Q: A tryptophan sits in a loop of this target, beside a patch of leucines, a methionine and an isoleucine. The protein is a D-isomer specific 2-hydroxyacid dehydrogenase catalytic domain-containing protein, and its designed partner is a helical minibinder of 86 residues.

The target sequence is: MPATRVVCLSRVWAAELDALQDMLPSDVRYSAVDMDDAARRDDAIASADVLITSVFTREMAERCRNLALLLCPAAGTEYIDRTALPPHVRFEKTGWVTRSRSPST

The starting binder is: MSRSERIYQLAFYEEILDIAEDFISEELYRDIGISYEELFERFVDYKRERMDESYAEFFEEAVEFLKRAMKKIYREYREEFLRRRQ

Co-folded model of the target and the binder:
């Protein structure tokens, strides 16, 4: 079974987030990449099935080849260019760590 | 834990780190002399009191990661703040 490719982008703490590889199951291929390293960022984005990022531009969208899900881990989405998201890509925001989960779902 | 849940757990880690980064900035602005140990204890106490029970395990699993990552942020931001305000 092909692995799901998950890419996490961070401006400041990519190395710390990349160290979380061991918490993930073997059917997930995960990397955390420095947002400011354009070459590594763009290469990683091209192969990603899931992109975890608080910044998403039209240029980044043009690099995506396999993207199915964009997860924004921030309270606000002001740095996500929603007009650049291809229509088939699901978008979800996860910015509410202090809120109760829905008990029925 | 399912593959989907692990992916959302990863997003949780990044989100809480972003919140922690802002928390460090705010505490240092308020009190540049605060020790890292006190700042970290304040952050953990604050989140534990407000964390939904269903996410408590994710948070507790993340504590050692946060302690290491936040210390780096604390040191860098404190140095930055002292440089700008001196």
């Amino acid at each position: 079974m092909p692995a799901t490719r998950v890419v996490c982008l961070s401006r400041v703490w990519a190395a710390e987030l990349d160290a979380l590889q061991d918490m993930l199951p073997s059917d997930v291929r995960y990397s955390a990449v420095d947002m400011d390293d354009a070459a590594r960022r763009d290469d990683a984005i091209a192969s990603a099935d899931v992109l975890i990022t608080s910044v998403f531009t039209r240029e980044m969208a043009e690099r995506c080849r396999n993207l199915a899900l964009l997860l924004c881990p921030a309270a606000g989405t002001e740095y996500i260019d929603r007009t650049a998201l291809p229509p088939h890509v699901r978008f979800e925001k996860t910015g509410w760590v202090t809120r109760s989960r829905s008990p029925s779902t | 834990m399912s593959r989907s849940e692990r992916i959302y757990q990863l997003a949780f880690y990044e989100e809480i780190l972003d919140i922690a980064e802002d928390f460090i900035s705010e505490e240092l602005y308020r009190d540049i002399g605060i020790s890292y140990e006190e700042l970290f204890e304040r952050f953990v106490d604050y989140k534990r009191e407000r964390m939904d029970e269903s996410y408590a395990e994710f948070f507790e699993e993340a504590v050692e990661f946060l302690k290491r990552a936040m210390k780096k942020i604390y040191r860098e931001y404190r140095e930055e703040f002292l440089r700008r305000r001196q």

How do they fit together?

A: Every structure and outcome here is a computed prediction, with no experimental check behind it. The binder's first helix lies along the greasy patch, while its third reaches the target's E16 and that tryptophan, W13. Each mutant is compared with the parent sequence, meaning the best design up to that point.

Q: What does E15H do, in the binder's first helix?

A: Predicted binding is improved. The glutamate rests against the target's P73, G95 and V97. Histidine stays against P73, hydrogen bonds to its backbone and touches W96 in place of the other loop residues. A backbone carbonyl needs a donor, which histidine can supply and a charged glutamate cannot, so this may explain the gain. E15H enters the parent sequence.

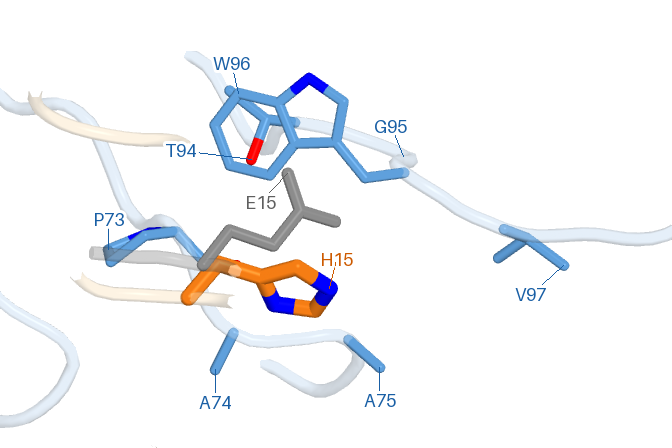
E15H near the target's P73, G95, W96 and V97, with the old side chain gray, the new one orange and target residues blue. Dashes in these pictures mark polar contacts in a single prediction; the description keeps to bonds found in a majority of the models.

Q: And Y13V/E14V, in the same helix?

A: Predicted affinity is about the same. The binder's Y13 covers the target's L20 and M23, whereas valine only grazes its L17 and L20. At position 14, valine keeps the target's L17 and trades C8 for P73. The binder's R6 and Q9 also lose touch with M23. Removing a charge from greasy surroundings might offset the lost aromatic surface, but the replacements are not separated. Neither is kept.

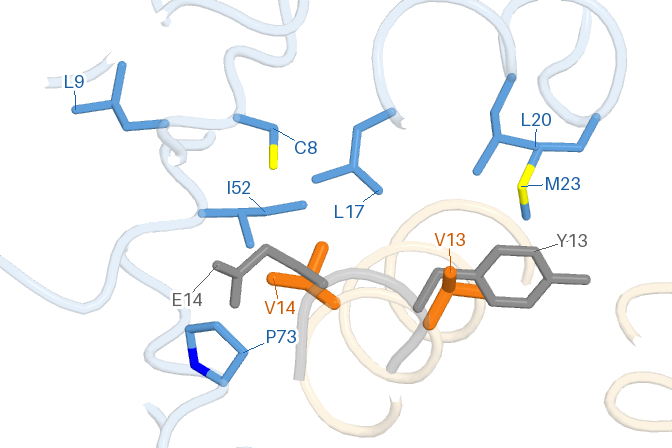
Y13V/E14V with the target's C8, L17, L20, M23 and P73.

Q: What about R3K, near the start of that helix?

A: It leaves predicted binding unchanged. Like arginine, lysine hydrogen bonds to the target's T4, lies against P25 and V28, and forms a salt bridge with D27. Both are long and positively charged, and they appear interchangeable here. The parent sequence keeps arginine.

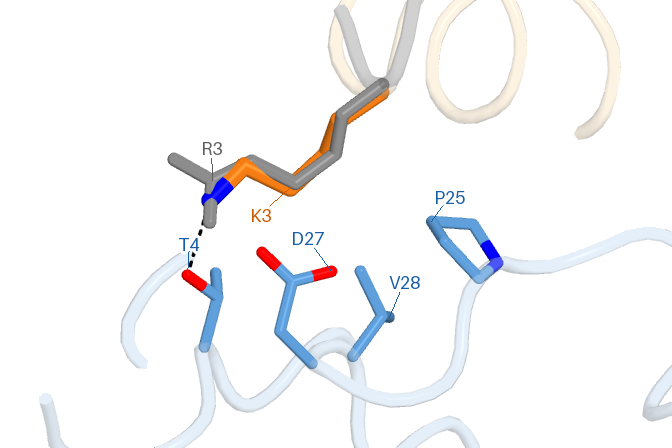
R3K beside the target's T4, P25, D27 and V28.

Q: How does Y46W/K72R fare?

A: This mutant is superior by the score. Binder position 46, in the second helix, has no lasting contact with the target as either residue. In the third helix, K72 forms a salt bridge with the target's E16. Arginine preserves it and adds a hydrogen bond to the backbone of V12, as its broad guanidinium group can serve several acceptors at once. That is a plausible source of the gain, though this mutant alone cannot assign the credit. Both replacements are carried forward.

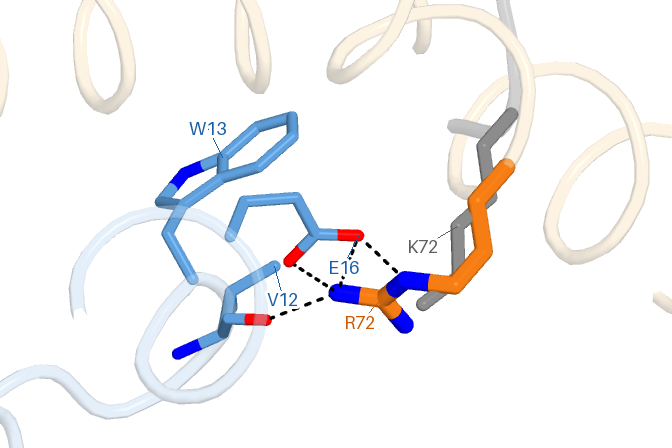
K72R with the target's V12, W13 and E16.

Q: What happens with E14H?

A: Predicted affinity is higher. The glutamate sits against the target's C8 and L17, a nonpolar setting for a charge. Histidine retains those neighbours, reaches P73 and hydrogen bonds to the backbone of L9. Valine also removes the charge and reaches P73, without a gain, so the hydrogen bond may be what counts, although the accompanying Y13V clouds that comparison. The parent sequence now includes H14.

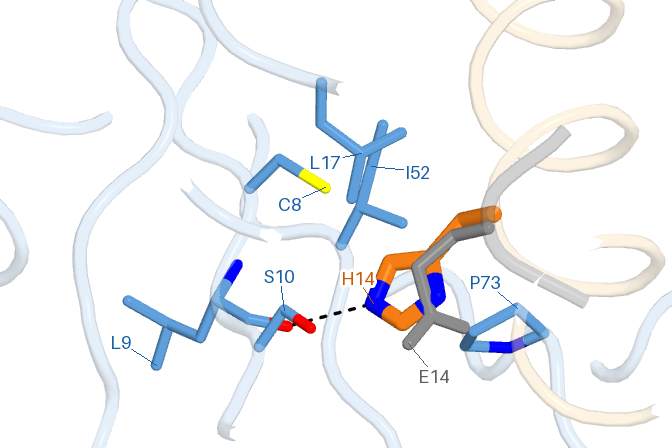
E14H among the target's C8, L9, L17 and P73.

Q: Does R3K behave differently in this parent sequence?

A: No, predicted binding is again unchanged. Lysine reproduces the bonds to the target's T4 and D27 and the packing on P25 and V28, with a little extra contact at T4. It is not adopted.

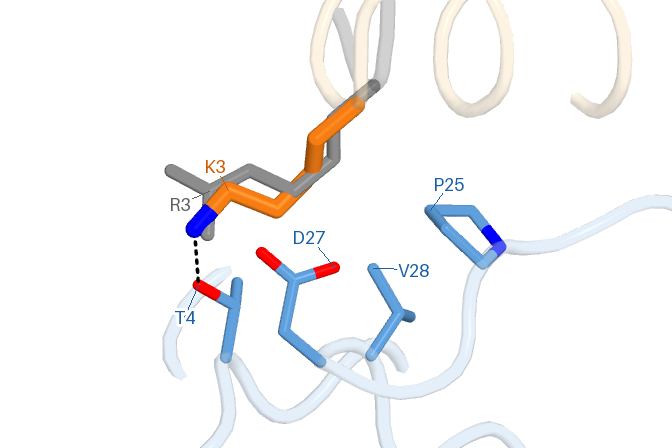
R3K against the target's T4, P25, D27 and V28.

Q: And reversing the charge, with R3E?

A: By the score, it is level with the parent sequence. Glutamate gives up the salt bridge, the T4 hydrogen bond and the P25 contact, staying on the target's V28 with its negative charge close to D27. Further along, the binder's L10 swaps L20 and I52 for L24, and its A11 meets L71. A penalty would seem likely, so its absence suggests that these bonds at the edge of the site contribute little. Arginine stays.

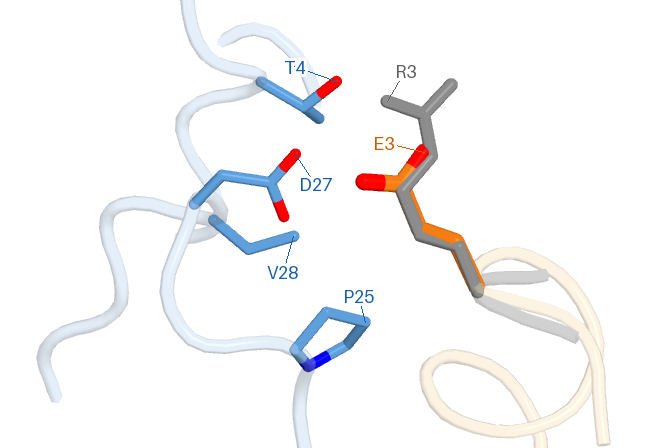
R3E near the target's T4, P25, D27 and V28.

Q: What comes of R3K/I73K?

A: Predicted affinity holds steady. Lysine at binder position 3 makes the same contacts as arginine. In the third helix, I73 leans on the target's V12 and W13, and lysine does too, presumably through the hydrocarbon part of its side chain. The pair is set aside.

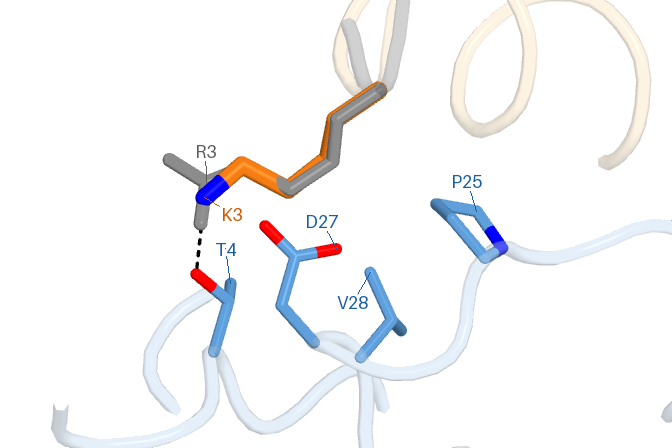
R3K, from R3K/I73K, with the target's T4, P25, D27 and V28.

Q: And I73K alone?

A: There is no real change in predicted binding. Contact with the target's V12 and W13 persists, so this spot seems to accept a charged tip on a nonpolar stem. The parent sequence retains isoleucine.

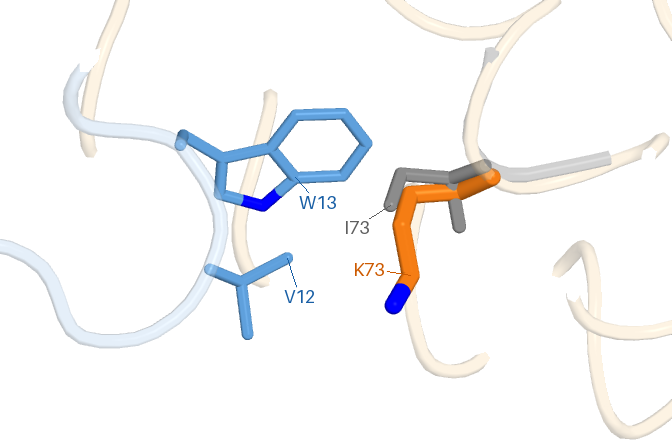
I73K beside the target's V12 and W13.

Q: What does going back with R72K do?

A: Predicted binding is greatly reduced. Lysine still forms the salt bridge with the target's E16, but loses arginine's packing against that residue and its hydrogen bond to the V12 backbone. Positive charge alone appears insufficient. Since the binder's W46 is still present, this isolates the value of arginine in the present parent sequence and supports it as the source of the earlier gain. R72 remains.

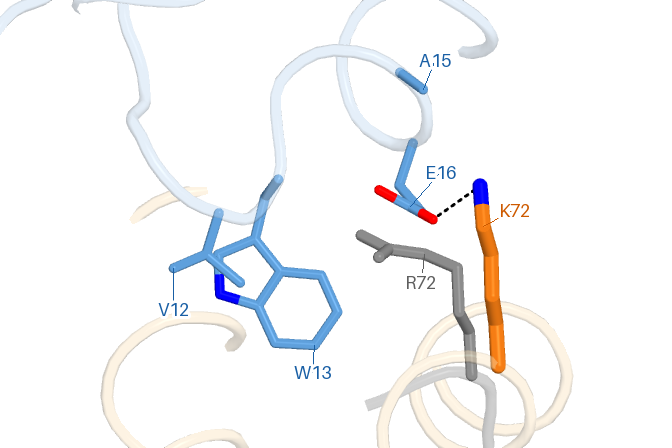
R72K with the target's V12, W13 and E16.

Q: What about R6W, in the first helix?

A: It is neither superior nor inferior by the score. Arginine touches the target's M23, while the bulky tryptophan settles against V6, L24, P25 and V28. The binder's I7 and A11 also gain contact with L71, but its R3 loses T4, P25 and the D27 salt bridge. The mutant seems to exchange one set of contacts for another with no net benefit, and it is not kept.

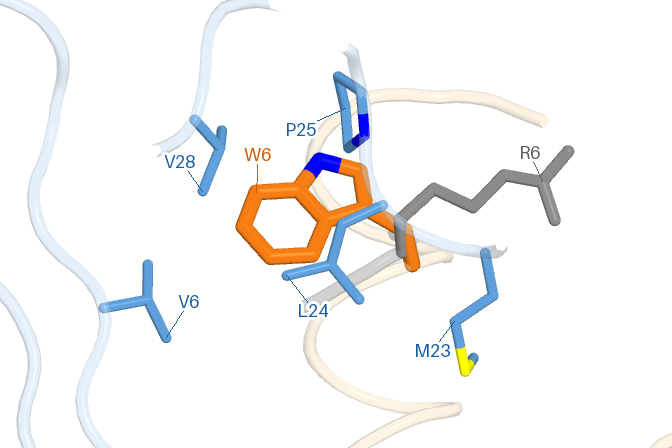
R6W among the target's V6, M23, L24, P25 and V28.

Q: How does D18P turn out?

A: Predicted affinity is lower. Both aspartate and proline only brush the target's W13, so the cause probably lies in the backbone. Proline lacks the amide hydrogen that a helix needs and may distort the first helix. In keeping with that, the binder's L17 loses its backbone hydrogen bond to W13, and H14 leaves the target's L17. New contacts, including a hydrogen bond from the binder's E21 to W13, do not make up for it. D18 stays.

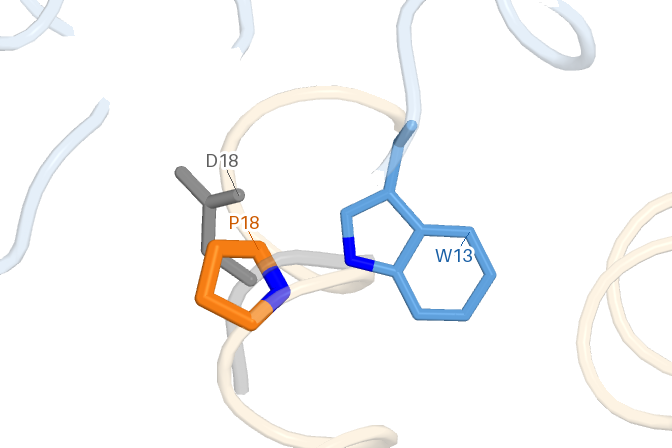
D18P next to the target's W13.

Q: And F65I, in the third helix?

A: This mutant is far inferior by the score. Phenylalanine spans the target's E16 and L20, whereas isoleucine touches A19 and L20 and misses E16. The first helix is affected too, with the binder's Q9 losing M23 and its L10 trading I52 for V6 and L24. Being hydrophobic is apparently not enough: the ring's reach and flat shape may help seat both helices. Phenylalanine is retained.

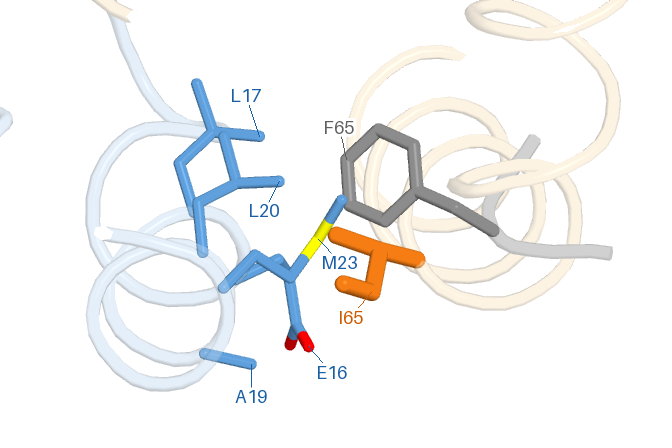
F65I with the target's E16, A19 and L20.

Q: What is the effect of F12W?

A: Predicted binding is essentially unchanged. The binder's F12 lies against the target's W96, and tryptophan meets T94 in the same loop instead. The binder's L10 again leaves I52 and gains L24, so that shift by itself is unlikely to explain the F65I result. Either ring seems acceptable at position 12, and the parent sequence stands.

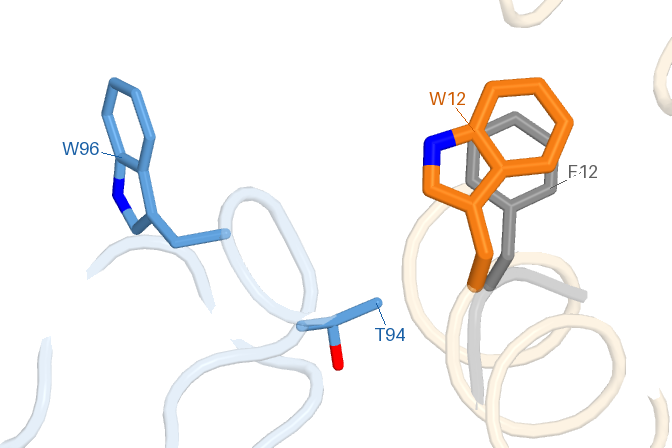
F12W near the target's T94 and W96.

Q: What about E26D/I73K?

A: The predicted affinity matches that of the parent sequence. Binder position 26, in the first helix, makes no consistent contact as either acid, and K73 once more rests on the target's V12 and W13. With the interface so little altered, neither replacement is taken up.

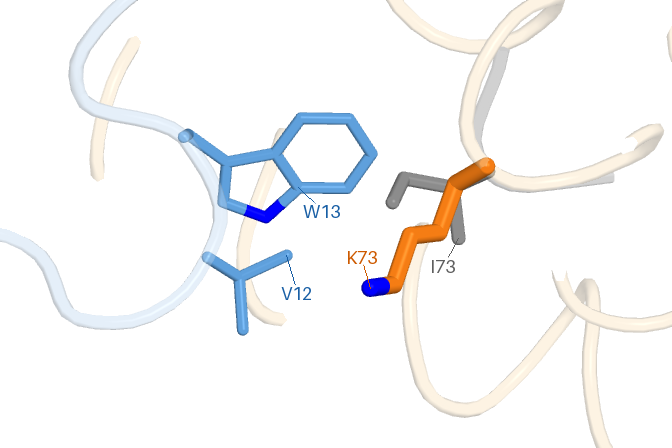
I73K, from E26D/I73K, against the target's V12 and W13.

Q: And K47V/E61Y?

A: The score puts it about even. The binder's K47, in the second helix, and E61, in the third, have no stable contact with the target. Valine just skims the target's V97, and tyrosine finds no partner. The binder's H15 gains a hydrogen bond to the V97 backbone, while contact with C8 passes from its H14 to its L10. These shifts bring no apparent advantage, and the pair is dropped.

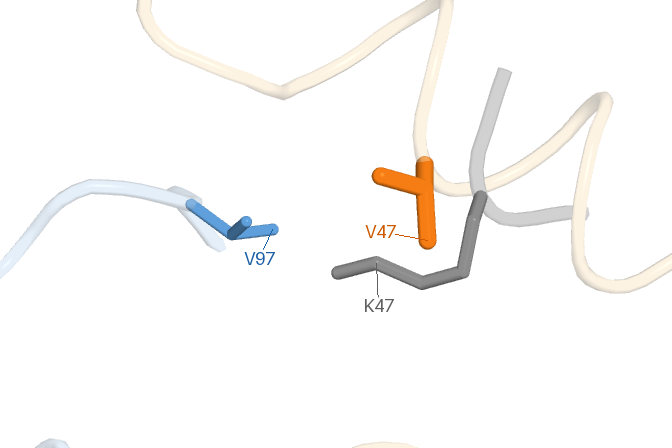
K47V, from K47V/E61Y, near the target's V97.

Q: What does L17I/Y55A do?

A: Predicted affinity is much lower. The binder's L17, in the first helix, touches the target's W13 and L17. Isoleucine keeps the packing and backbone hydrogen bond with W13 but loses the target's leucine. In the third helix, alanine still contacts the target's W96, with far less surface to offer than tyrosine, and the binder's F58 also meets W96. Isoleucine's branching near the backbone, the missing ring, or both could be responsible. Neither replacement is carried forward.

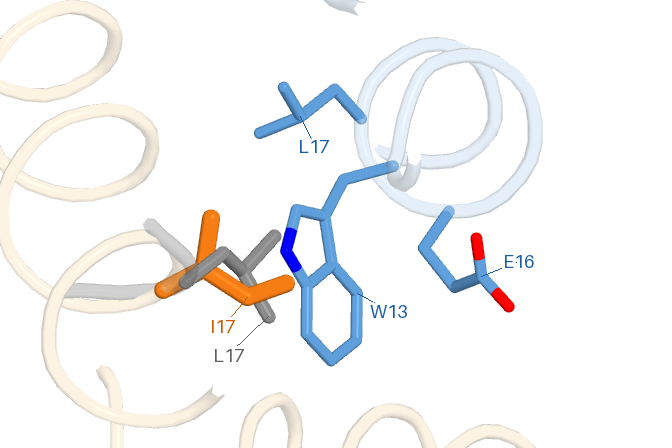
L17I, from L17I/Y55A, with the target's W13, E16 and L17.

Q: And R3K/M51A?

A: Predicted binding stays where it is. Lysine repeats arginine's contacts with the target's T4, P25, D27 and V28. Binder position 51 lies in a loop and has no persistent target contact as methionine or alanine. The parent sequence is left as it is.

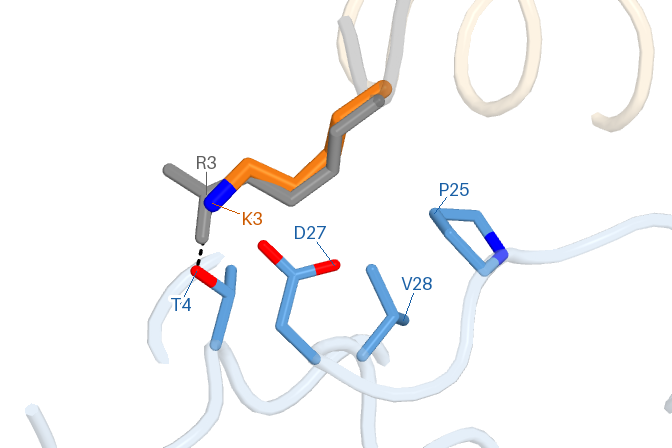
R3K, from R3K/M51A, beside the target's T4, P25, D27 and V28.

Q: Which design comes out best overall?

A: The one carrying E14H/E15H/Y46W/K72R. Its predicted binding is greatly improved over the start, and its interface is modelled with confidence.

Its sequence is: MSRSERIYQLAFYHHILDIAEDFISEELYRDIGISYEELFERFVDWKRERMDESYAEFFEEAVEFLKRAMKRIYREYREEFLRRRQ

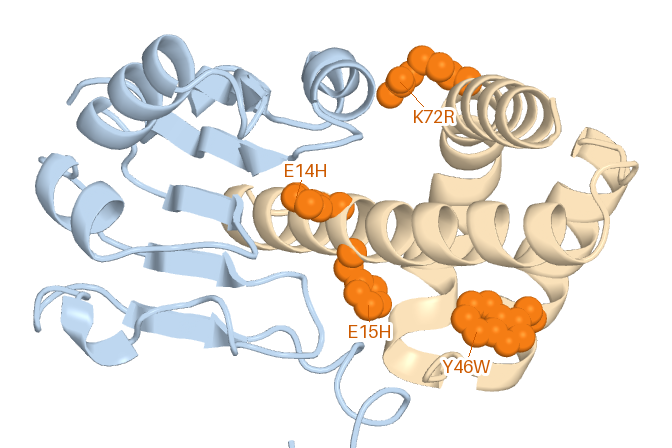
The final complex, with the target pale blue, the binder pale orange and side chains that differ from the start as orange spheres.

Q: What does this target want from a binder?

A: The predictions favor an unbroken first helix that lays nonpolar side chains, such as the binder's I7, L10 and A11, over the target's V6, L20 and I52. Along it, they favor histidines at 14 and 15, which combine packing with hydrogen bonds to the target backbone at L9 and P73. From the third helix, they favor phenylalanine at 65, across the target's E16 and L20, and arginine at 72, linking E16 to the V12 backbone. The binder's L17 and Y55 are worth keeping, though their separate roles are unresolved.

Binder positions 3, 6, 12 and 73 tolerate the alternatives tried, and added bulk at 6 or 12 earns nothing. The predictions argue against proline at 18, isoleucine at 65, lysine at 72 and the L17I/Y55A pair, so even a replacement that looks conservative deserves caution where shape or a backbone hydrogen bond is at stake.